# Designing a minibinder for a SIS domain

The target is the SIS domain of glutamine--fructose-6-phosphate aminotransferase [isomerizing] from *Symbiobacterium thermophilum*.

Target sequence: SAAEVRALRKVAMVACGTAAHAGLVGRYLIERLAGIPVEWDLASEYRYREPLVDEHTLFVAVSQSGETADTLAALREARSRGARVLAVTNVVGSTVAREADWVLYTWAGPEIAVASTKAYSTQVVALTLLAIWLGQQNGR

Starting binder: SRMSFKDWLEARGEDEVPEEEVETIEEALDRFFTGDDPLRAANDLLSKVGGKSLRVIELVIEYLEEN

Structure prediction before any mutation:
């Protein structure tokens, strides 16, 4: 809701592999369009940094499969600290999608066997939409 | 203010996207920007874009960044 967005003090974003590049673009877009600071990290390093996450943080996990162990561990750590979780994933019913508060599906399709470029591009669309939505709720 | 996706494509001289796809994407974009449930609208848009060519996906990204 708009009230929940206005209460956010930051976004924490994690990704692995090719999704990491989409996360960097997403960080740029969210900071530019919504004016909310973004902490971006590789999922494998996130939990070792003693993350600064609380109930005013939106945790964004970018995982095509929704089953990446490091991403799940980071998601669970953030949730245990009170963060609300949004997942960007290609797999309906994946573990990440089931554990998130909100989900954006990339719909790249597994039978497409598409080069990682298409999965990346749809992740960028999802993160762009998120950035616009957050900006609209902050009155931008 | 916000140029429609169709008008934006015409301004760029882009005519390779089938008209049906343009209309479908434009409708989803309108729901996202003006509707009561932007998260659902975003998932709708993603479902329609995810099956399209890489070119169409890239055009949508550019549109969103510019508008």
């Amino acid at each position: 809701s708009a009230a929940e967005v206005r209460a956010l003090r930051k976004v924490a974003m994690v990704a692995c592999g090719t999704a990491a590049h989409a996360g960097l673009v997403g960080r740029y877009l969210i900071e530019r369009l919504a004016g909310i600071p973004v902490e971006w990290d590789l999922a494998s390093e996130y939990r070792y940094r003693e993350p600064l996450v609380d109930e005013h943080t939106l945790f964004v996990a970018v995982s095509q499969s929704g089953e990446t162990a490091d991403t799940l561990a980071a998601l669970r750590e953030a949730r245990s600290r009170g963060a609300r979780v949004l997942a960007v994933t290609n797999v309906v019913g994946s573990t990440v999608a089931r554990e998130a508060d909100w989900v954006l599906y990339t719909w790249a399709g597994p039978e497409i066997a598409v080069a990682s470029t298409k999965a990346y591009s749809t992740q960028v669309v999802a993160l762009t939409l998120l950035a616009i939505w957050l900006g609209q709720q902050n009155g931008r | 203010s916000r140029m429609s996706f169709k008008d934006w494509l015409e301004a760029r001289g882009e005519d390779e996207v089938p008209e049906e796809e343009v209309e479908t994407i434009e409708e989803a974009l309108d729901r996202f920007f003006t509707g009561d449930d932007p998260l659902r609208a975003a998932n709708d848009l993603l479902s329609k874009v995810g099956g399209k060519s890489l070119r169409v996906i890239e055009l949508v990204i550019e549109y969103l960044e510019e508008n």

All structures and binding effects here are computed rather than measured, and may be mistaken.

## Trial 1

Q: The starting binder is the first template. Its Arg31 (helix 2) has no lasting contact, Ser47 (helix 3) rests on target Trp107, and Glu65 (helix 4) grazes target Leu29. For binding, is p.Arg31Glu/p.Ser47Ala/p.Glu65Gln an upgrade or a downgrade?

A: A predicted upgrade, and it becomes the template. Binder Gln65 settles against target Leu29, Ala47 keeps its partner, and Glu31 has none. A neutral amide may suit a leucine neighbour better than a charge does, though the replacements' effects cannot be separated.

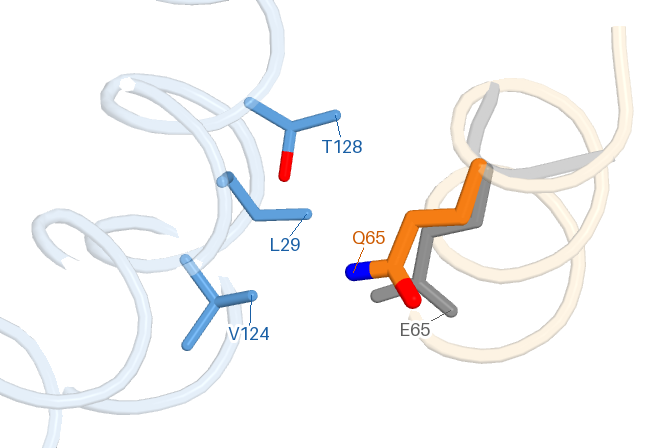
The p.Glu65Gln site, with the old side chain gray, the new one orange, and target Leu29, Val124 and Thr128 blue. Only one of the repeated predictions is pictured each time, with dashes for its possible hydrogen bonds; the text goes by what most predictions agree on, which may be fewer bonds.

## Trial 2

Q: Binder Gly51 (helix 3) brushes target Lys118, while the terminal Asn67 has no regular partner. Is p.Gly51Ala/p.Asn67Gln enhancing, neutral or detrimental for affinity?

A: Slightly enhancing in the prediction, so both replacements are kept. Neither adds a contact, and binder Ala42 loses target Leu129. The contacts do not explain the gain; alanine's preference for helices might.

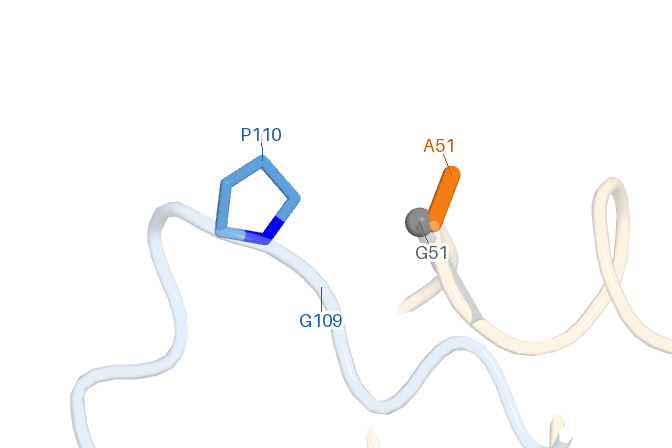
The p.Gly51Ala site beside target Gly109 and Pro110.

## Trial 3

Q: Binder Leu39 (helix 3) lies against target Trp102 and Leu104, and Ile61 (helix 4) against target Ser121, Val124 and Val125. Would p.Leu39Ile/p.Ile61Asn bind more weakly or more strongly than the template?

A: Far more strongly, by prediction, and it becomes the template. Binder Ile39 meets target Leu104 and Trp133. Binder Asn61 keeps both valine contacts and hydrogen-bonds to the target backbone at Ser121 and Val125. Binder Ala42 regains target Leu129, and the backbone of binder Gln65 bonds to target Arg32. The new amide may fix helix 4 in place, although Ile39 could share the credit.

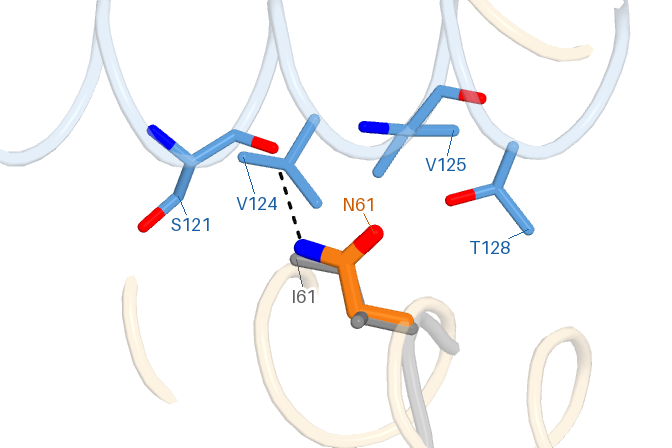
The p.Ile61Asn site with target Ser121, Val124, Val125 and Thr128.

## Trial 4

Q: Binder Phe32 (helix 2) nestles among target Leu129, Ile132 and Trp133, and Ala47 touches target Trp107. What's the verdict on p.Phe32Trp/p.Ala47Val?

A: Unfavourable, with much weaker predicted binding; the template stays. Binder Trp32 and Phe33 both miss target Ile132, Val47 has no lasting partner, and Ile39 shifts to target Trp102. The larger ring or the branched valine may displace the helices.

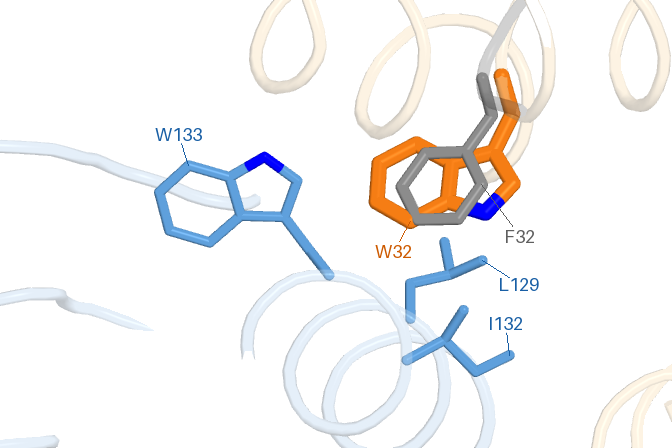
The p.Phe32Trp site with target Leu129, Ile132 and Trp133.

## Trial 5

Q: Binder Phe33 (helix 2) touches target Ile132. Binder Asn43 (helix 3) rests on target Leu104 and hydrogen-bonds to that strand's backbone at Val103 and Tyr105. Can p.Phe33Tyr/p.Asn43Asp out-bind the template?

A: No, it is predicted to fall short and is dropped. Binder Tyr33 keeps its partner. Binder Asp43 bonds to target Tyr105 and Trp107 but loses Val103 and Leu104. Asparagine's side chain both donates and accepts hydrogen bonds, whereas aspartate's only accepts, which probably suits this strand less well.

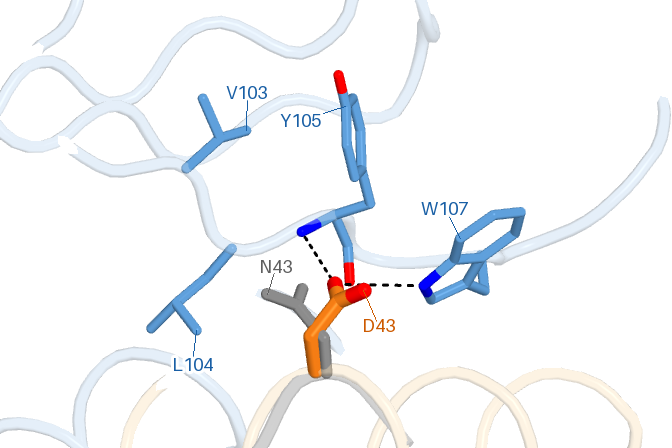
The p.Asn43Asp site along target Val103, Leu104, Tyr105 and Trp107.

## Trial 6

Q: In binder helix 3, Ala42 touches target Leu129, and Asn43 bonds to the target strand. Is p.Ala42Met/p.Asn43Phe an upgrade or a downgrade for binding?

A: A large predicted downgrade, so neither replacement is kept. The binder cannot be placed reliably, leaving its contacts unknown. Phenylalanine cannot supply the amide's hydrogen bonds, and either larger side chain could crowd the interface.

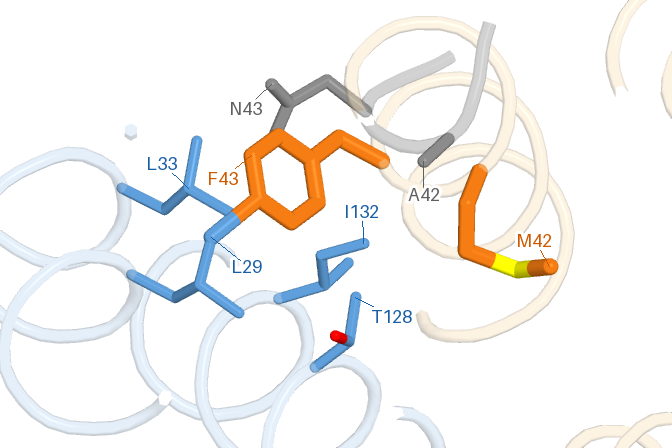
The p.Ala42Met/p.Asn43Phe sites, with the template overlaid on the variant's pose, near target Leu29, Leu33, Thr128 and Ile132.

## Trial 7

Q: The backbone of binder Gly50 (helix 3) bonds to target Lys118, and Ile57 (helix 4) sits against target Lys118, Ser121 and Thr122. Is p.Gly50Met/p.Ile57Phe enhancing, neutral or detrimental?

A: Strongly detrimental to computed affinity; the template stands. Binder Met50 reaches target Trp107 and Ile112, but Phe57 loses target Ser121, as does binder Asn61's hydrogen bond. Binder Leu46 leaves target Leu104 and Tyr105. The added bulk seems to gain peripheral contacts at the expense of central ones.

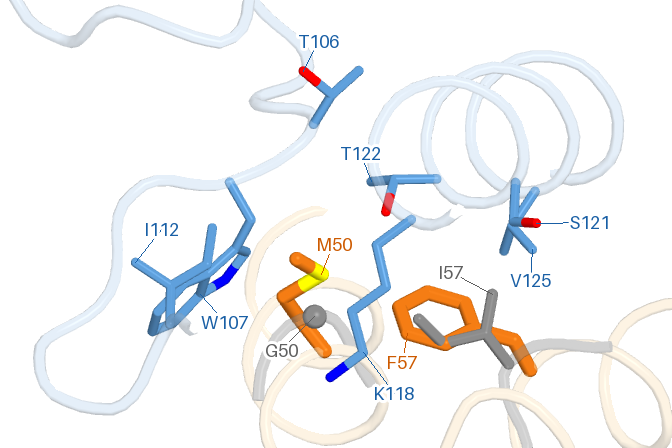
The p.Gly50Met/p.Ile57Phe sites with target Trp107, Ile112, Lys118, Ser121 and Thr122.

## Trial 8

Q: Binder Val22 (helix 2) has no regular partner, Ile39 touches target Leu104 and Trp133, and Asn61 bonds to the target helix backbone. Would p.Val22Ile/p.Ile39Leu/p.Asn61Ile make binding weaker or stronger?

A: Much weaker, as modelled, and it is discarded. Binder Ile22 gains no partner, while Leu39 and Ile61 resume their starting contacts. The hydrogen bonds to target Ser121, Val125 and Arg32 disappear. This essentially reverses trial 3 and supports the value of binder Ile39 and Asn61 together.

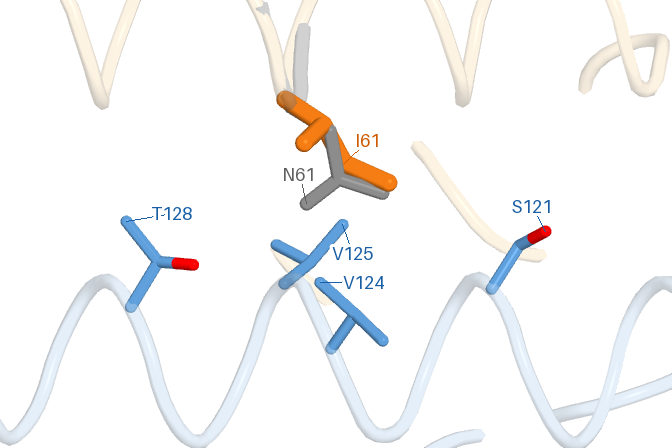
The p.Asn61Ile site with target Ser121, Val124, Val125 and Thr128.

## Trial 9

Q: Binder Asn43 bonds to target Val103 and Tyr105, and Ile57 covers target Lys118, Ser121 and Thr122. What's the verdict on p.Asn43Phe/p.Ile57Tyr?

A: Very unfavourable for predicted binding, leaving the template unchanged. No trustworthy bound arrangement emerges. Binder Phe43 is the suspect shared with trial 6, but a ring at position 57 also accompanies a large loss in trial 7, so either could be responsible.

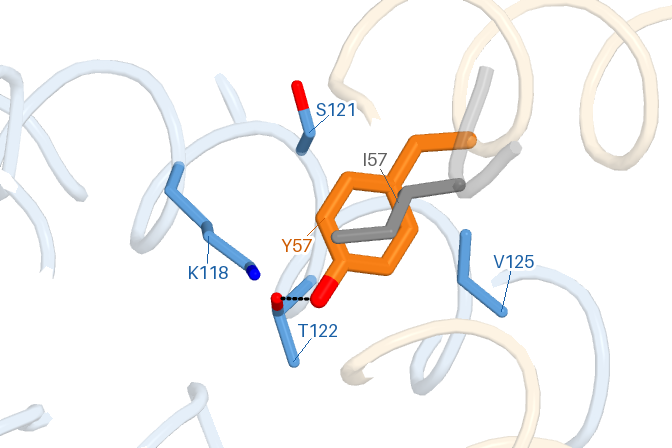
The p.Ile57Tyr site with target Lys118, Ser121, Thr122 and Val125.

## Trial 10

Q: Binder Ala47 touches target Trp107. Binder Gln65 rests on target Leu29 and bonds through its own backbone to target Arg32. Can p.Ala47Trp/p.Gln65Glu out-bind the template?

A: No, its computed binding is weaker, and it is set aside. Binder Trp47 keeps its partner, but Glu65 loses both and only skims target Thr128. As in trial 1, a neutral residue seems preferable at binder position 65, though the tryptophan may also matter.

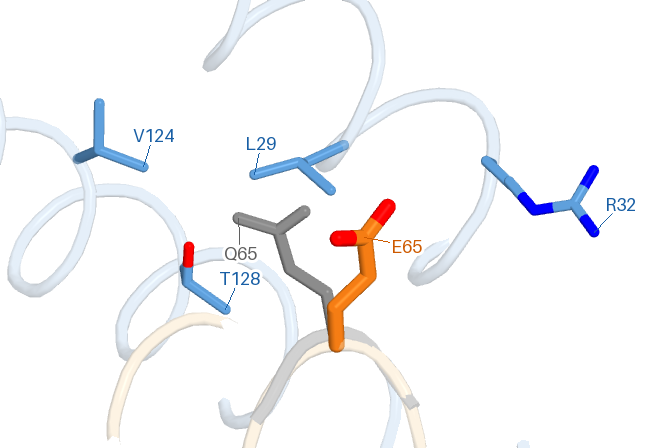
The p.Gln65Glu site with target Leu29, Arg32, Val124 and Thr128.

## Trial 11

Q: Binder Leu45 (helix 3) leans on target Leu129, and Gln65 meets target Leu29 and Arg32. For binding, is p.Leu45Glu/p.Gln65Phe an upgrade or a downgrade?

A: A steep downgrade in the prediction; the template remains. The binder's placement is too uncertain to read contacts from. Burying glutamate against a leucine would plausibly be costly, but the phenylalanine's share is unknown.

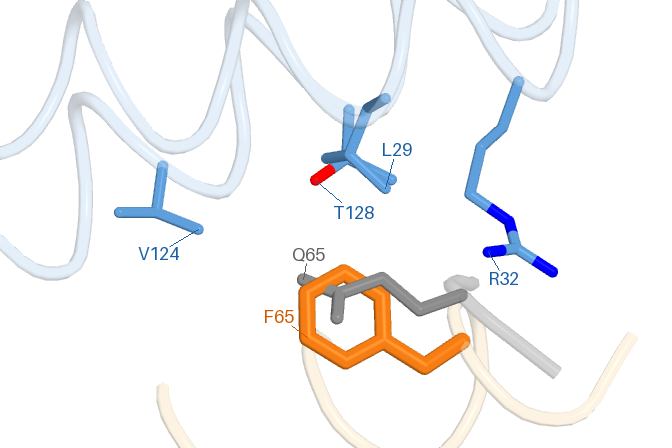
The p.Gln65Phe site with target Leu29, Arg32, Val124 and Thr128.

## Trial 12

Q: Binder Gly50 bonds through its backbone to target Lys118, and Glu58 (helix 4) grazes target Ser121. Is p.Gly50Trp/p.Glu58Ser enhancing, neutral or detrimental?

A: Detrimental to predicted affinity, and not adopted. Binder Trp50 keeps that bond, adds one to the backbone of target Trp107, and spreads over target Trp107 to Gly109, Lys118, Ala119 and Thr122. Binder Ser58 has no lasting contact. The richer contacts do not explain the loss; serine may make helix 4 less stable.

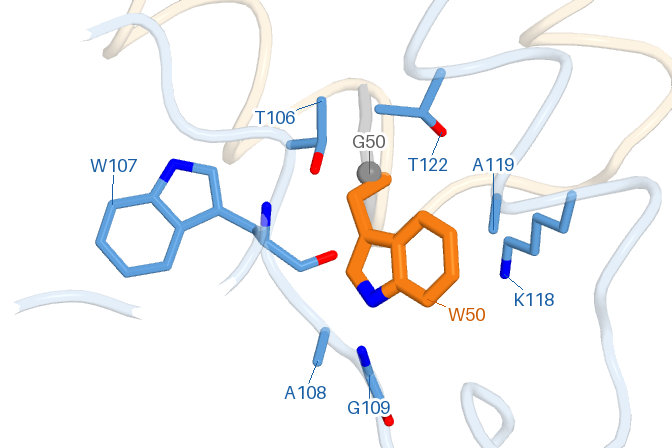
The p.Gly50Trp site with target Trp107, Ala108, Gly109, Lys118, Ala119 and Thr122.

## Trial 13

Q: Binder Ala47 rests on target Trp107, and Asn61 bonds to the backbone of target Ser121 and Val125. Would p.Ala47Ser/p.Asn61Ile bind more weakly or more strongly than the template?

A: More weakly, the prediction suggests, so the template holds. Binder Ser47 keeps its partner. Binder Ile61 covers the same patch without hydrogen bonds, and Gln65 loses target Arg32. With binder Ile39 retained this time, the result points towards Asn61 mattering, although serine may contribute.

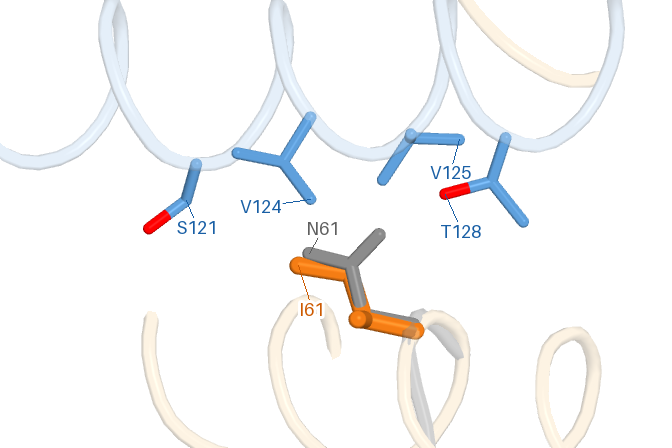
The p.Asn61Ile site facing target Ser121, Val124, Val125 and Thr128.

## Trial 14

Q: Binder Ile39 contacts target Leu104 and Trp133, and Leu54 (helix 4) contacts target Thr117. What's the verdict on p.Ile39Leu/p.Leu54Glu?

A: Unfavourable, with weaker binding expected; neither is retained. Binder Leu39 trades target Trp133 for Trp102. Binder Glu54 leaves target Thr117 and, along with binder Glu58, hydrogen-bonds to target Ser121, while the bond to target Arg32 vanishes. The new polar contacts may not repay the lost packing and the cost of shedding water.

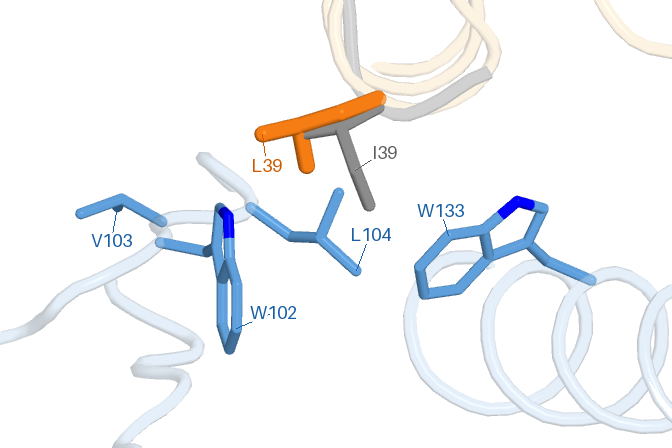
The p.Ile39Leu site with target Trp102, Val103, Leu104 and Trp133.

## Trial 15

Q: Binder Leu46 (helix 3) sits among target Leu104, Tyr105, Val125, Ala126 and Leu129. Binder Ala47 touches target Trp107, and Ala51 brushes target Trp107 and Lys118. Can p.Leu46His/p.Ala47Tyr/p.Ala51Ile out-bind the template?

A: No, it is predicted to fall far short and is dropped. Binder His46 bonds to the backbone of target Thr122 but loses both leucines. Binder Tyr47 keeps its partner, and Ile51 reaches target Gly109 and Pro110. A polar ring in a hydrophobic pocket is a likely cause, though not an isolated one.

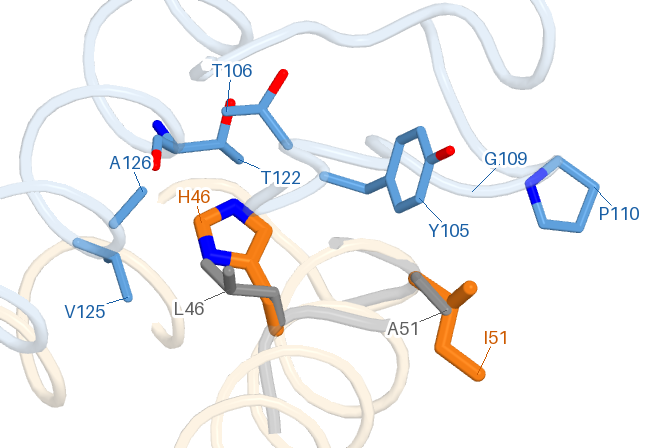
The p.Leu46His/p.Ala51Ile sites with target Tyr105, Gly109, Pro110, Thr122, Val125 and Ala126.

## Trial 16

Q: Binder Gly50 bonds to target Lys118, and Leu64 (helix 4) lies against target Thr128, Leu129 and Ile132. Is p.Gly50Asp/p.Leu64Ile an upgrade or a downgrade?

A: A downgrade in modelled binding; the template stays. Binder Asp50 adds contact with target Trp107 and a bond to the backbone of target Ala108. Binder Ile64 swaps target Ile132 for Val125, and binder Leu46 loses target Tyr105 and Leu129. Either replacement may loosen the hydrophobic centre.

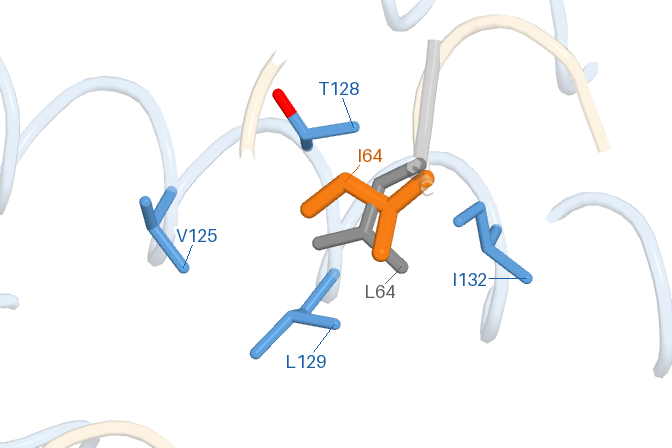
The p.Leu64Ile site with target Val125, Thr128, Leu129 and Ile132.

## Trial 17

Q: Binder Phe33 rests on target Ile132, and Lys52, in a binder loop, bonds through its backbone to target Lys118. Is p.Phe33Leu/p.Lys52Met enhancing, neutral or detrimental?

A: About neutral for predicted affinity, so the template is kept. Binder Leu33 only skims target Ile132 and Gln136, suggesting that the ring adds little. Binder Met52 preserves the backbone bond, which apparently does not need lysine.

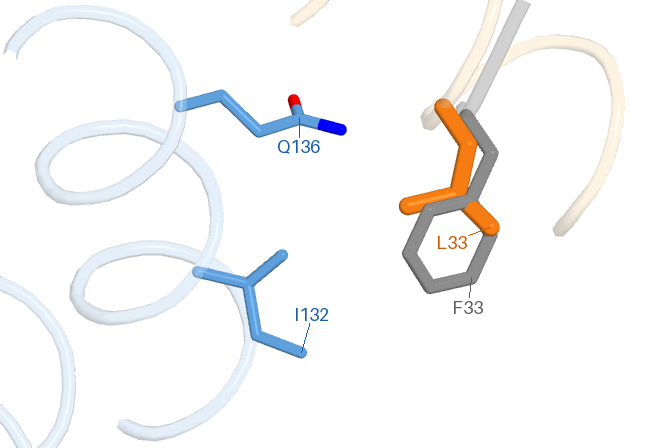
The p.Phe33Leu site beside target Ile132 and Gln136.

## Trial 18

Q: Binder Glu23 and Thr24 (helix 2) make no persistent target contact. Would p.Glu23Arg/p.Thr24Ala make binding weaker or stronger?

A: Probably neither; predicted binding is roughly equal, and the template is unchanged. The new residues also stay clear of the target, which likely explains why even a charge reversal is tolerated.

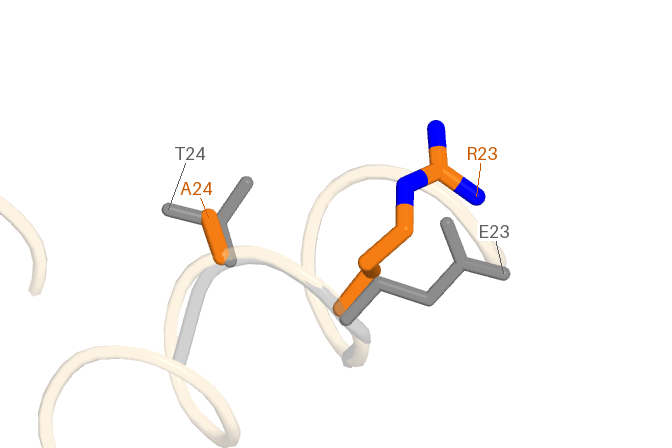
The p.Glu23Arg/p.Thr24Ala sites, with no target residue near enough to draw.

## Trial 19

Q: Binder Pro38 (helix 3) touches target Trp133, Leu46 sits between the target's strand and helix, and Val60 (helix 4) grazes target Val125. What's the verdict on p.Pro38Met/p.Leu46Val/p.Val60Leu?

A: Unfavourable, with far weaker computed binding; none is kept. Binder Met38 and Leu60 match their predecessors' contacts, but Val46 reaches only target Thr106 and Ala126. Binder Phe33 and Ile39 lose their previous partners. Valine is probably too short for the pocket, and removing proline may also shift helix 3.

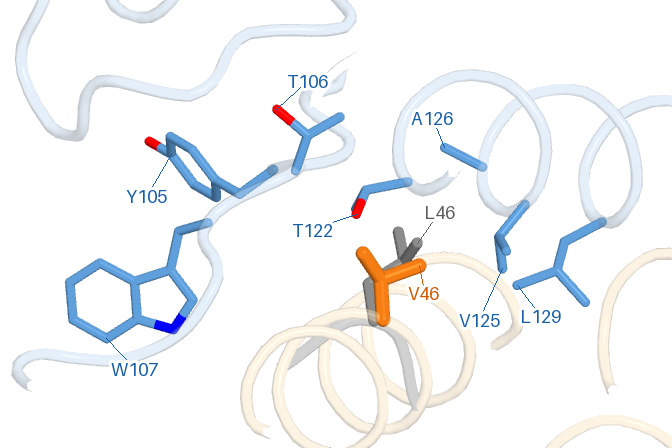
The p.Leu46Val site with target Tyr105, Thr106, Val125, Ala126 and Leu129.

## What the target wants from a binder

The best design comes from trial 3 and is predicted to bind far better than the start, with a confidently modelled interface. It carries p.Arg31Glu/p.Leu39Ile/p.Ser47Ala/p.Gly51Ala/p.Ile61Asn/p.Glu65Gln/p.Asn67Gln.

Final binder: SRMSFKDWLEARGEDEVPEEEVETIEEALDEFFTGDDPIRAANDLLAKVGAKSLRVIELVNEYLQEQ

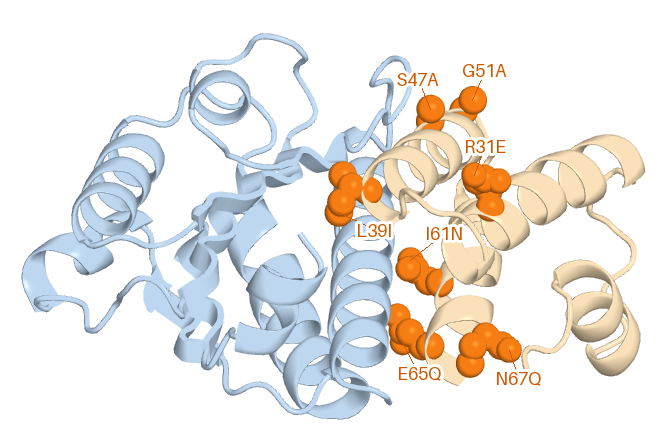
The final complex, with the target pale blue, the binder pale orange, and side chains that differ from the start as orange spheres.

Because replacements always come in groups, each position's preference is an inference. The predictions favor a hydrophobic centre, with binder Leu46 bridging the target's strand and helix, and binder Phe32, Ala42, Leu45 and Leu64 surrounding target Leu129. Binder Ile39, Leu54 and Ile57 extend this surface with aliphatic side chains.

They also favor neutral amides: binder Asn43 bonding to the target's strand backbone, Asn61 to its helix backbone, and Gln65 beside target Leu29. Small residues suit binder positions 47, 50 and 51, while 23, 24, 33 and 52 tolerate the replacements tried.

The predictions argue against acidic residues at binder positions 43, 45, 54 and 65, added aromatic bulk at 32, 43 and 57, and a shorter or polar residue at 46. They also discourage enlarging binder Gly50: every variant that does so gains contacts there, yet is predicted to bind more weakly.